Scientist: Our target is a gamma-glutamylcyclotransferase AIG2-like domain-containing protein from candidate division NC10: MLYFAYGSNMHPGNMRKRCPGCTFVAAARLREYRLAFTRAWASWGGGGVADIQPAPESIVEGVVWEITAAHRDALDVYEEYPNAYTRKDMVVETFDGRSLTAFAYIARPAGNHRPLRRYLRQIIEGAKAHGLSPGYIAFLEAVPTEA

The starting design is an 84-residue minibinder: MSKFEKRILEAENLSEEELVELAKELAKEEGLSEEEFKIAFGKVRMAYFSEGNEEMYEKLERIAKRVVMEYYGISEEDINFYPN

Co-folded model of the target and the binder:
Amino acid sequence: MLYFAYGSNMHPGNMRKRCPGCTFVAAARLREYRLAFTRAWASWGGGGVADIQPAPESIVEGVVWEITAAHRDALDVYEEYPNAYTRKDMVVETFDGRSLTAFAYIARPAGNHRPLRRYLRQIIEGAKAHGLSPGYIAFLEAVPTEA
Amino acid sequence: MSKFEKRILEAENLSEEELVELAKELAKEEGLSEEEFKIAFGKVRMAYFSEGNEEMYEKLERIAKRVVMEYYGISEEDINFYPN
Repeated sequence: MLYFAYGSNMHPGNMRKRCPGCTFVAAARLREYRLAFTRAWASWGGGGVADIQPAPESIVEGVVWEITAAHRDALDVYEEYPNAYTRKDMVVETFDGRSLTAFAYIARPAGNHRPLRRYLRQIIEGAKAHGLSPGYIAFLEAVPTEA
Repeated sequence: MSKFEKRILEAENLSEEELVELAKELAKEEGLSEEEFKIAFGKVRMAYFSEGNEEMYEKLERIAKRVVMEYYGISEEDINFYPN
């Protein structure tokens, strides 16, 4: 099954650990959504964690992985599904113009927060590792953080 | 439900310190990797959440963090339970 990651699961080190044997498929864009940080994650200092919200004329860039049902079940534990995050099928476009249907995790929103610097660093490293656009990486680097 | 998960659920009334030591012993007995431990313990935490037991849900998070640091040797700054 296809999984669209736009947060820390873009990081290849995280996916290698959480979903051993998963396959990178493509970098992709989700149109009409914006990156947001809509839940505080108390377990690691209360920093905001990644979400996507409907937003006209906006784009989220991310990574499409091919994963198994066992991999999804493992990810559900990290996402505290269905309590903190739900799953939704998305149509994403690869950078070479292919349309893919992949599920993404969508938070149950609980305000607006700032990510911790070390959390955002994983998102940026994942973005760089998979060749997301320079403009999107610059956007990520400008996201306000908590210490 | 795994043997690890059942043992932790059965030990609900132990102190936080006692649960940390039990969790380490079980991780050693089962030969769990850090990731296997995090998944197994996370399932127990989510079971308590579904039952409305927020006290145990939060307590087990602190215990998991301690086991990852003390048994698996991960520094606090390198701990990664981040979702999404």

Where does it sit?

Colleague: The binder's third helix lies against target V77, Y78 and E80, and its fourth meets target S43 and W44. Its tail ends with P83 and N84 tucked among target Y6, S8, W41, E79 and Y85. All the structures and outcomes we discuss are computed, with no experimental check.

Scientist: Assume I79->M is introduced into the binder. Is binding predicted to drop?

Colleague: No, it's predicted to stay level. Isoleucine in the tail rests against target W44, while methionine only grazes W44 and R118, so that packing seems dispensable. The start remains the working design.

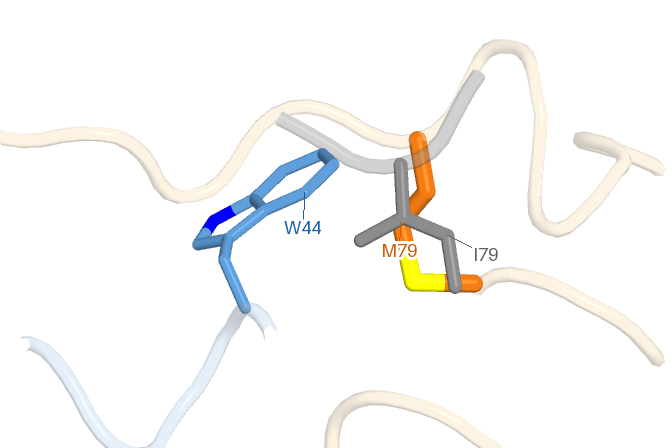
I79->M beside target W44, with the old side chain gray, the new one orange and the target blue. Only one of the repeated predictions is pictured each time, with dashes for its possible hydrogen bonds; some don't hold up in repeat predictions, and the text doesn't count them.

Scientist: Would the binder bind better or worse after K65->I + Y82->M?

Colleague: Neither, it's expected to be similar. Position 65, in the fourth helix, loses its packing against target W44. In the tail, methionine gives up tyrosine's contacts with target R118 but picks up W44, keeping Y119 and the backbone hydrogen bond to R18. The trades may cancel, and neither change is kept.

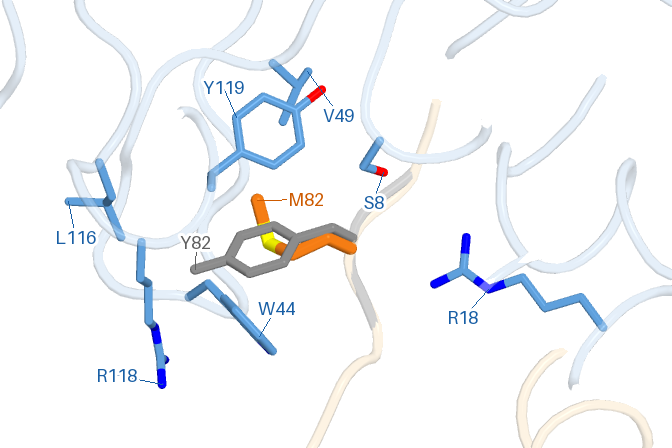
Y82->M among target R18, W44, R118 and Y119.

Scientist: After N80->Q + F81->I, does it bind more or less avidly?

Colleague: Less avidly, by prediction, so both are set aside. Binder N80 hydrogen-bonds to target N14 and R18, and binder F81 leans on target W44. Neither replacement can be placed reliably, so there are no new contacts to explain the drop.

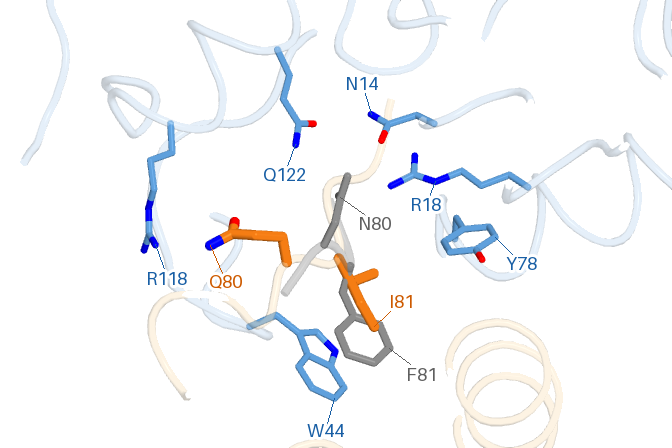
N80->Q + F81->I near target N14, R18 and W44.

Scientist: Is Y57->H an upgrade?

Colleague: Yes, a predicted upgrade, and it enters the working design. Tyrosine in the fourth helix hydrogen-bonds to target E80, whereas the smaller histidine only brushes it in this variant. The contacts don't account for the gain.

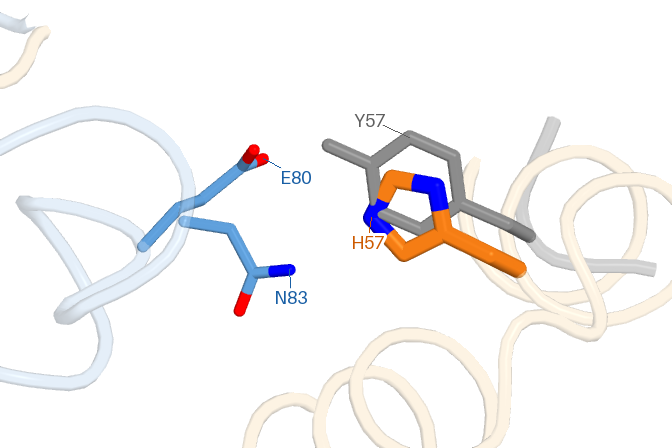
Y57->H beside target E80 and N83.

Scientist: Up, down or flat: how does F49->L + S50->A affect binding?

Colleague: Up, in the prediction, and both carry forward. In the third helix, leucine sits against target N83 as phenylalanine does, and neither residue at 50 has a lasting target contact. Alanine favors a helix more than serine does, which might help, but the two effects can't be separated.

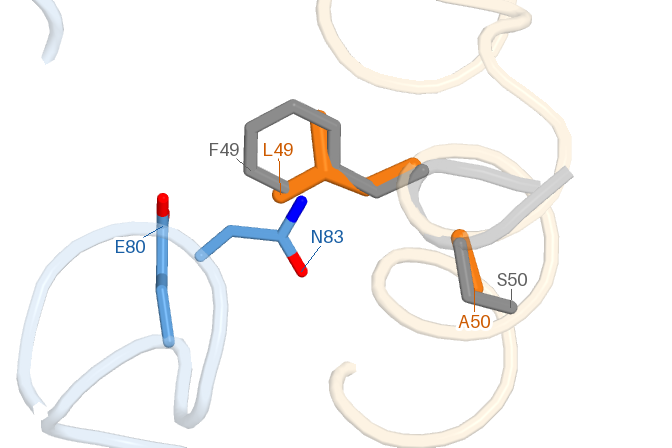
F49->L + S50->A near target E80 and N83.

Scientist: What happens to binding in the M46->L + A47->V variant?

Colleague: It's predicted to go up, so both join the working design. Methionine in the third helix lies against target E80, while leucine also meets V77, a good hydrophobic partner. Binder position 47 stays clear of the target. The added packing is a plausible cause, though valine could contribute indirectly.

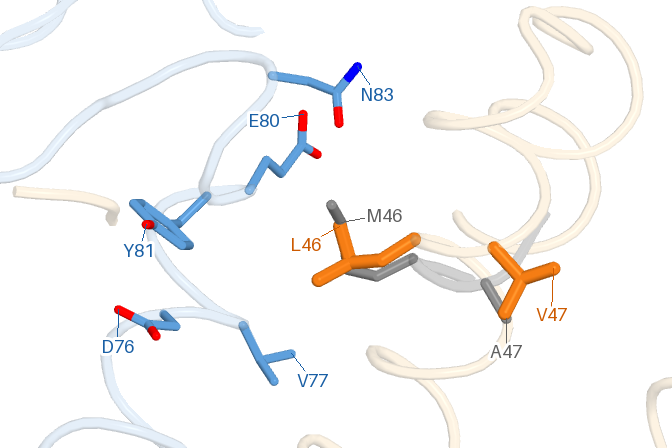
M46->L + A47->V by target V77 and E80.

Scientist: Assume I39->A + F81->Y is introduced. Is binding predicted to drop?

Colleague: Yes, it's predicted to drop sharply, and neither is kept. Binder I39, in the third helix, covers target A74, V77 and Y78. Alanine scarcely reaches V77, and binder K43 loses its hold there too. In the tail, tyrosine meets target W44 more fully than phenylalanine now does. That suggests the uncovered hydrophobic patch is the cost, without isolating it.

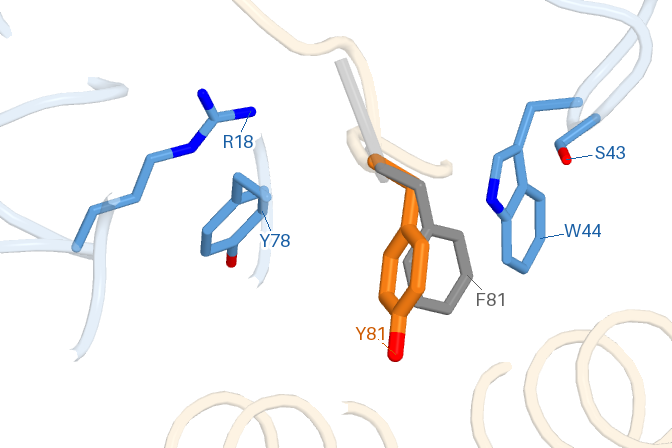
F81->Y among target R18, S43, W44 and Y78.

Scientist: Would it bind better or worse after L49->N + P83->S?

Colleague: Far worse, as modelled, so the working design stands. Asparagine at 49 gains a hydrogen bond to target N83 but loses the packing leucine now has against target E80. Binder P83 nestles among target W41, V49, E79 and Y85, whereas serine offers only backbone hydrogen bonds to S8 and R18. Polar bonds may be poor compensation for that lost packing.

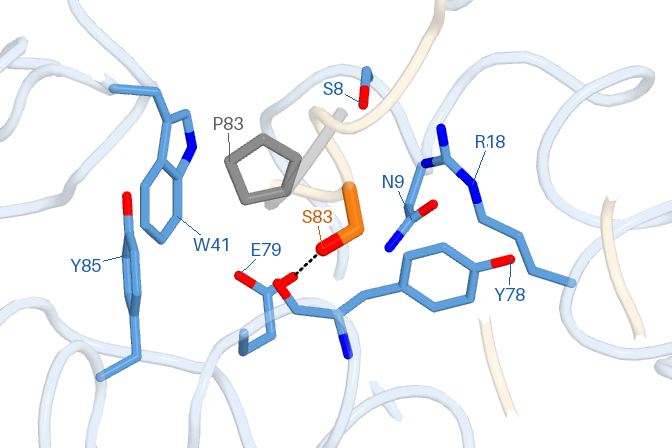
P83->S among target S8, R18, W41, E79 and Y85.

Scientist: After R45->E + A50->L, does it bind more or less avidly?

Colleague: Less avidly, the prediction says, and both third-helix changes are dropped. Binder R45 forms a salt bridge with target E80; glutamate loses it and could be repelled. Leucine at 50 merely skims target P82 and N83, while binder I39 slips off target V77 and Y78.

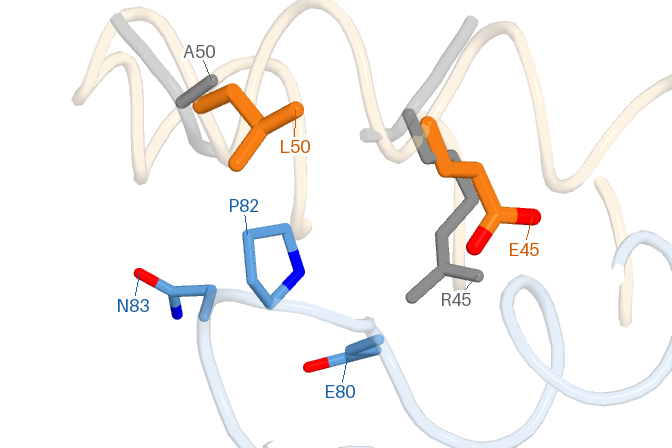
R45->E + A50->L near target E80, P82 and N83.

Scientist: Is K38->M + L49->K an upgrade?

Colleague: No, a predicted downgrade, so neither stays. Binder K38, in the third helix, lies along target Y78 and hydrogen-bonds to it; methionine does neither. Lysine at 49 hardly meets target E80 and N83, where leucine fits closely. Binder I39 also loses packing, and H57 loses the hydrogen bond it now makes to target E80. New bonds from the tail apparently don't compensate.

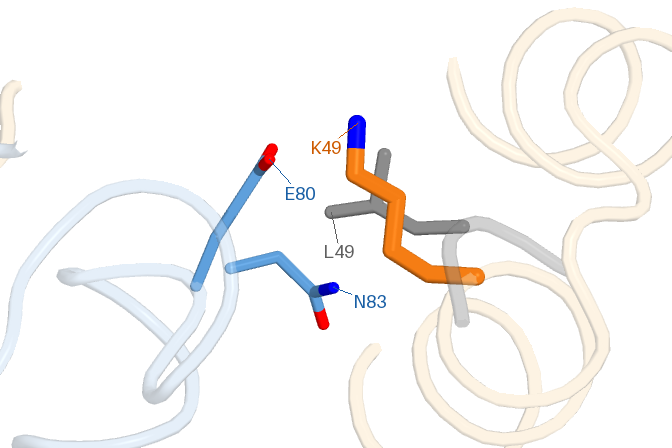
L49->K beside target E80 and N83.

Scientist: Up, down or flat for I39->R + A50->M?

Colleague: Down, by a large predicted margin, and both are discarded. Of isoleucine's partners, target A74, V77 and Y78, arginine retains only A74. Methionine at 50 loses alanine's faint touch on target N83. A long, charged side chain at 39 probably suits that hydrophobic patch poorly, though again it comes with a second change.

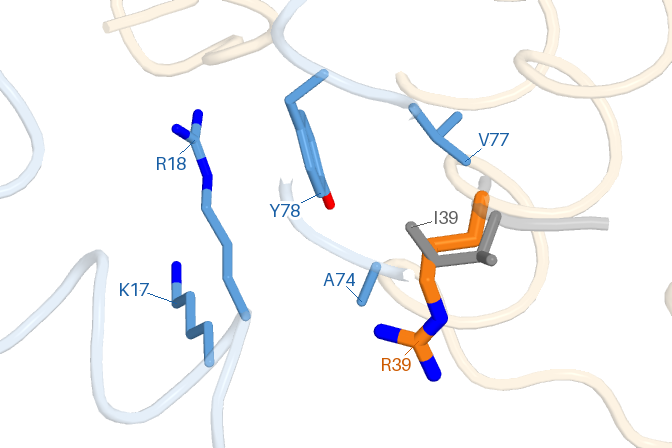
I39->R facing target A74, V77 and Y78.

Scientist: What happens to binding with L46->Y + A50->N?

Colleague: It's expected to fall steeply, so neither carries forward. Tyrosine leaves leucine's place on target V77 and E80 for target Y81 and P82, hydrogen-bonding to the backbone of the former. Binder I39 also comes away from target V77 and Y78, while position 50 still just grazes target N83. The bulky ring may unseat the helix.

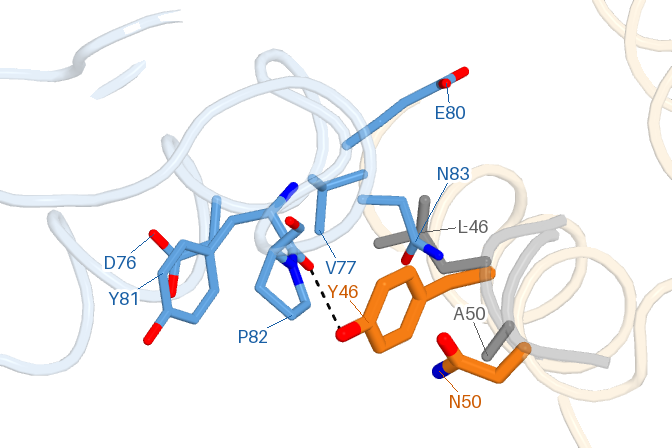
L46->Y + A50->N near target V77, E80, Y81, P82 and N83.

Scientist: Assume Y82->L is introduced. Is binding predicted to drop?

Colleague: No, it's predicted to hold level, and tyrosine stays. Leucine preserves the backbone hydrogen bond to target R18 and the packing against Y119, and adds W44. An aromatic ring seems unnecessary at this tail position.

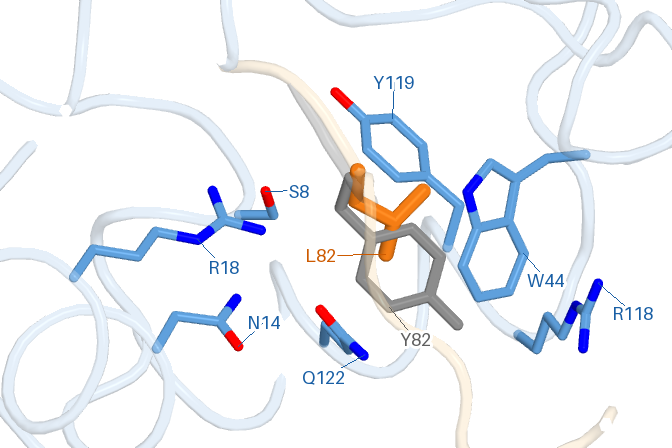
Y82->L among target R18, W44 and Y119.

Scientist: Would it bind better or worse after H57->K + Y82->W?

Colleague: Neither, predicted binding is similar, so the working design is unchanged. Lysine replaces histidine's hydrogen bond to target E80 with a salt bridge and also bonds to S43. Tryptophan spreads beyond target Y119 onto W44, R118 and Q122, while binder N84 loses a backbone bond to Y119. More contact needn't mean a better design.

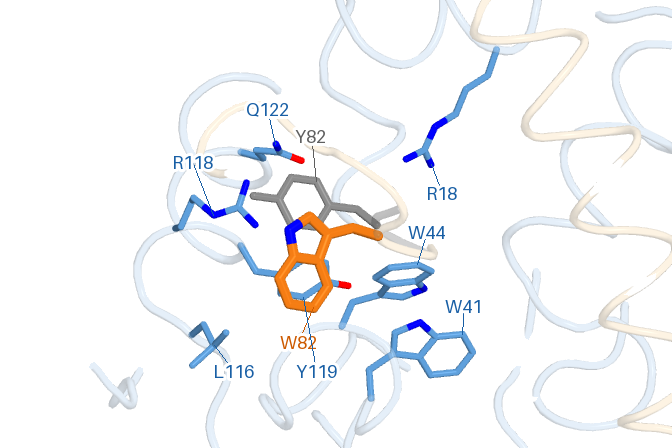
Y82->W among target W44, R118, Y119 and Q122.

Scientist: After L49->F + E61->F, does it bind more or less avidly?

Colleague: Apparently neither; modelled binding looks unchanged, and the pair isn't kept. Phenylalanine at 49 adds target A84 to leucine's partners, E80 and N83. At 61, in the fourth helix, the ring still meets target S43 but loses glutamate's hydrogen bond to it. It also removes a negative charge near target E80, so these effects may offset each other.

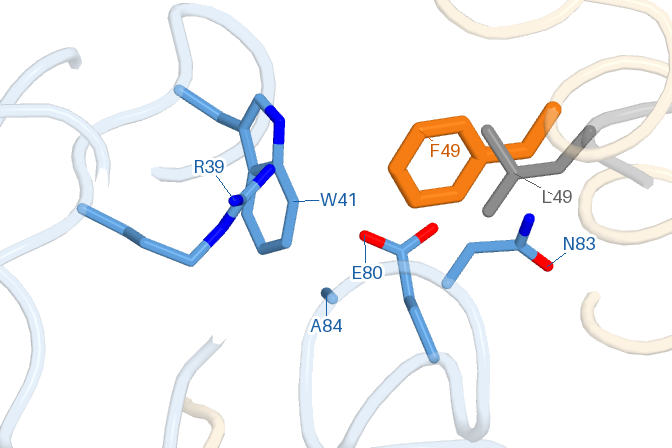
L49->F beside target E80, N83 and A84.

Scientist: Is E35->L + N84->Q an upgrade?

Colleague: No, a computed downgrade, and both are left behind. Binder E35, in the third helix, lies against target K17 and hydrogen-bonds to Y78; leucine exchanges both for P20. At the binder's tip, asparagine bonds to target Y6 and the backbones of S8 and A50, while the longer glutamine bonds to Y3 and G7 instead. Either rearrangement could be responsible.

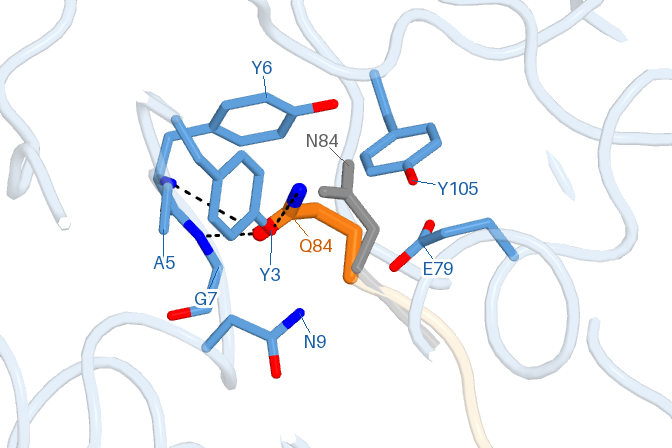
N84->Q among target Y3, Y6, G7 and E79.

Scientist: Up, down or flat for E61->G + I79->V?

Colleague: Up, as predicted, and the working design takes both. Glycine gives up the contacts with target S43 but removes the like charge near E80. Isoleucine at 79 has no stable contact by now, whereas valine's backbone bonds to target R118. Binder N80 gains a hydrogen bond to target Q122, and binder Y82 one to the backbone of target W44. The tail may be settling better. Charge relief is an uncertain explanation, since the variant containing E61->F shows no gain.

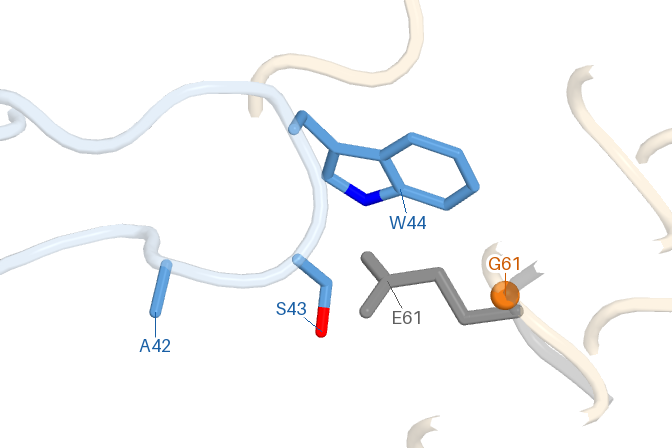
E61->G beside target A42, S43 and W44.

Scientist: What happens to binding in the Y82->N + N84->M variant?

Colleague: It's predicted to go down a long way, and neither is adopted. Asparagine at 82 loses the bond to target W44's backbone. Methionine at 84 adds packing but loses the hydrogen bonds to target Y6 and A50. Binder K38, N80 and P83 shed bonds too. Since position 82 tolerates other replacements, I suspect the tip, but those replacements are all hydrophobic, so either change may matter.

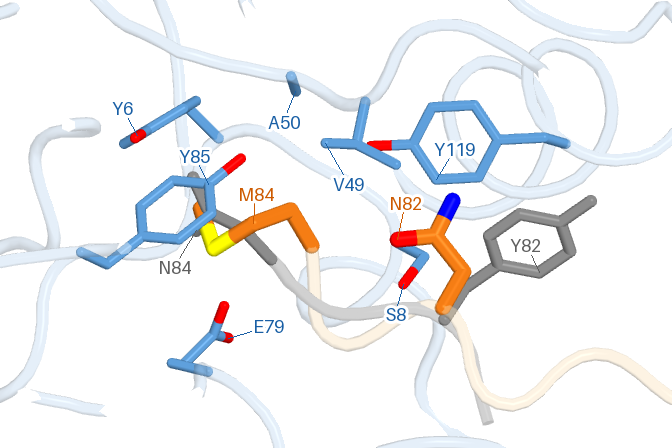
Y82->N + N84->M among target Y6, S8, V49, A50 and Y119.

Scientist: Which design is best overall?

Colleague: The one carrying M46->L + A47->V + F49->L + S50->A + Y57->H + E61->G + I79->V, which is predicted to be far better than the start and has a confidently modelled interface.

Its sequence is: MSKFEKRILEAENLSEEELVELAKELAKEEGLSEEEFKIAFGKVRLVYLAEGNEEMHEKLGRIAKRVVMEYYGISEEDVNFYPN

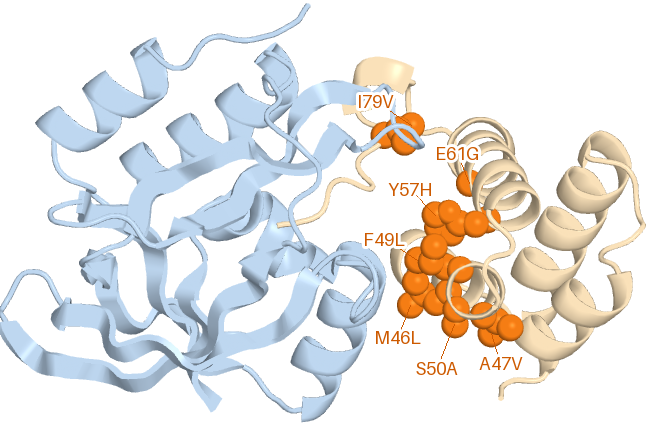
The final complex, with the target pale blue, the binder pale orange and side chains that differ from the start as orange spheres.

Scientist: So what does this target want from a binder?

Colleague: The predictions favor a closely seated helix and a hydrogen-bonded tail, though most evidence comes from paired changes. On the helix, they favor medium-sized aliphatic residues, I39 and L46, over the target surface from A74 to E80, with leucine or phenylalanine at 49. Polar residues flank these: binder E35 and K38 bond to target Y78, and binder R45 and H57 engage target E80.

In the tail, they favor N80 for its bonds to target N14, R18 and Q122, proline at 83 against target W41 and Y85, and asparagine's short amide at 84. Binder position 82 accepts several sizeable hydrophobic side chains, and glycine at 61 with valine at 79 is favored as a pair.

The things to avoid, on these predictions, are a tiny or charged residue at 39, an acid at 45, a bulky ring at 46, polar residues at 49, and replacements for the closing proline and asparagine.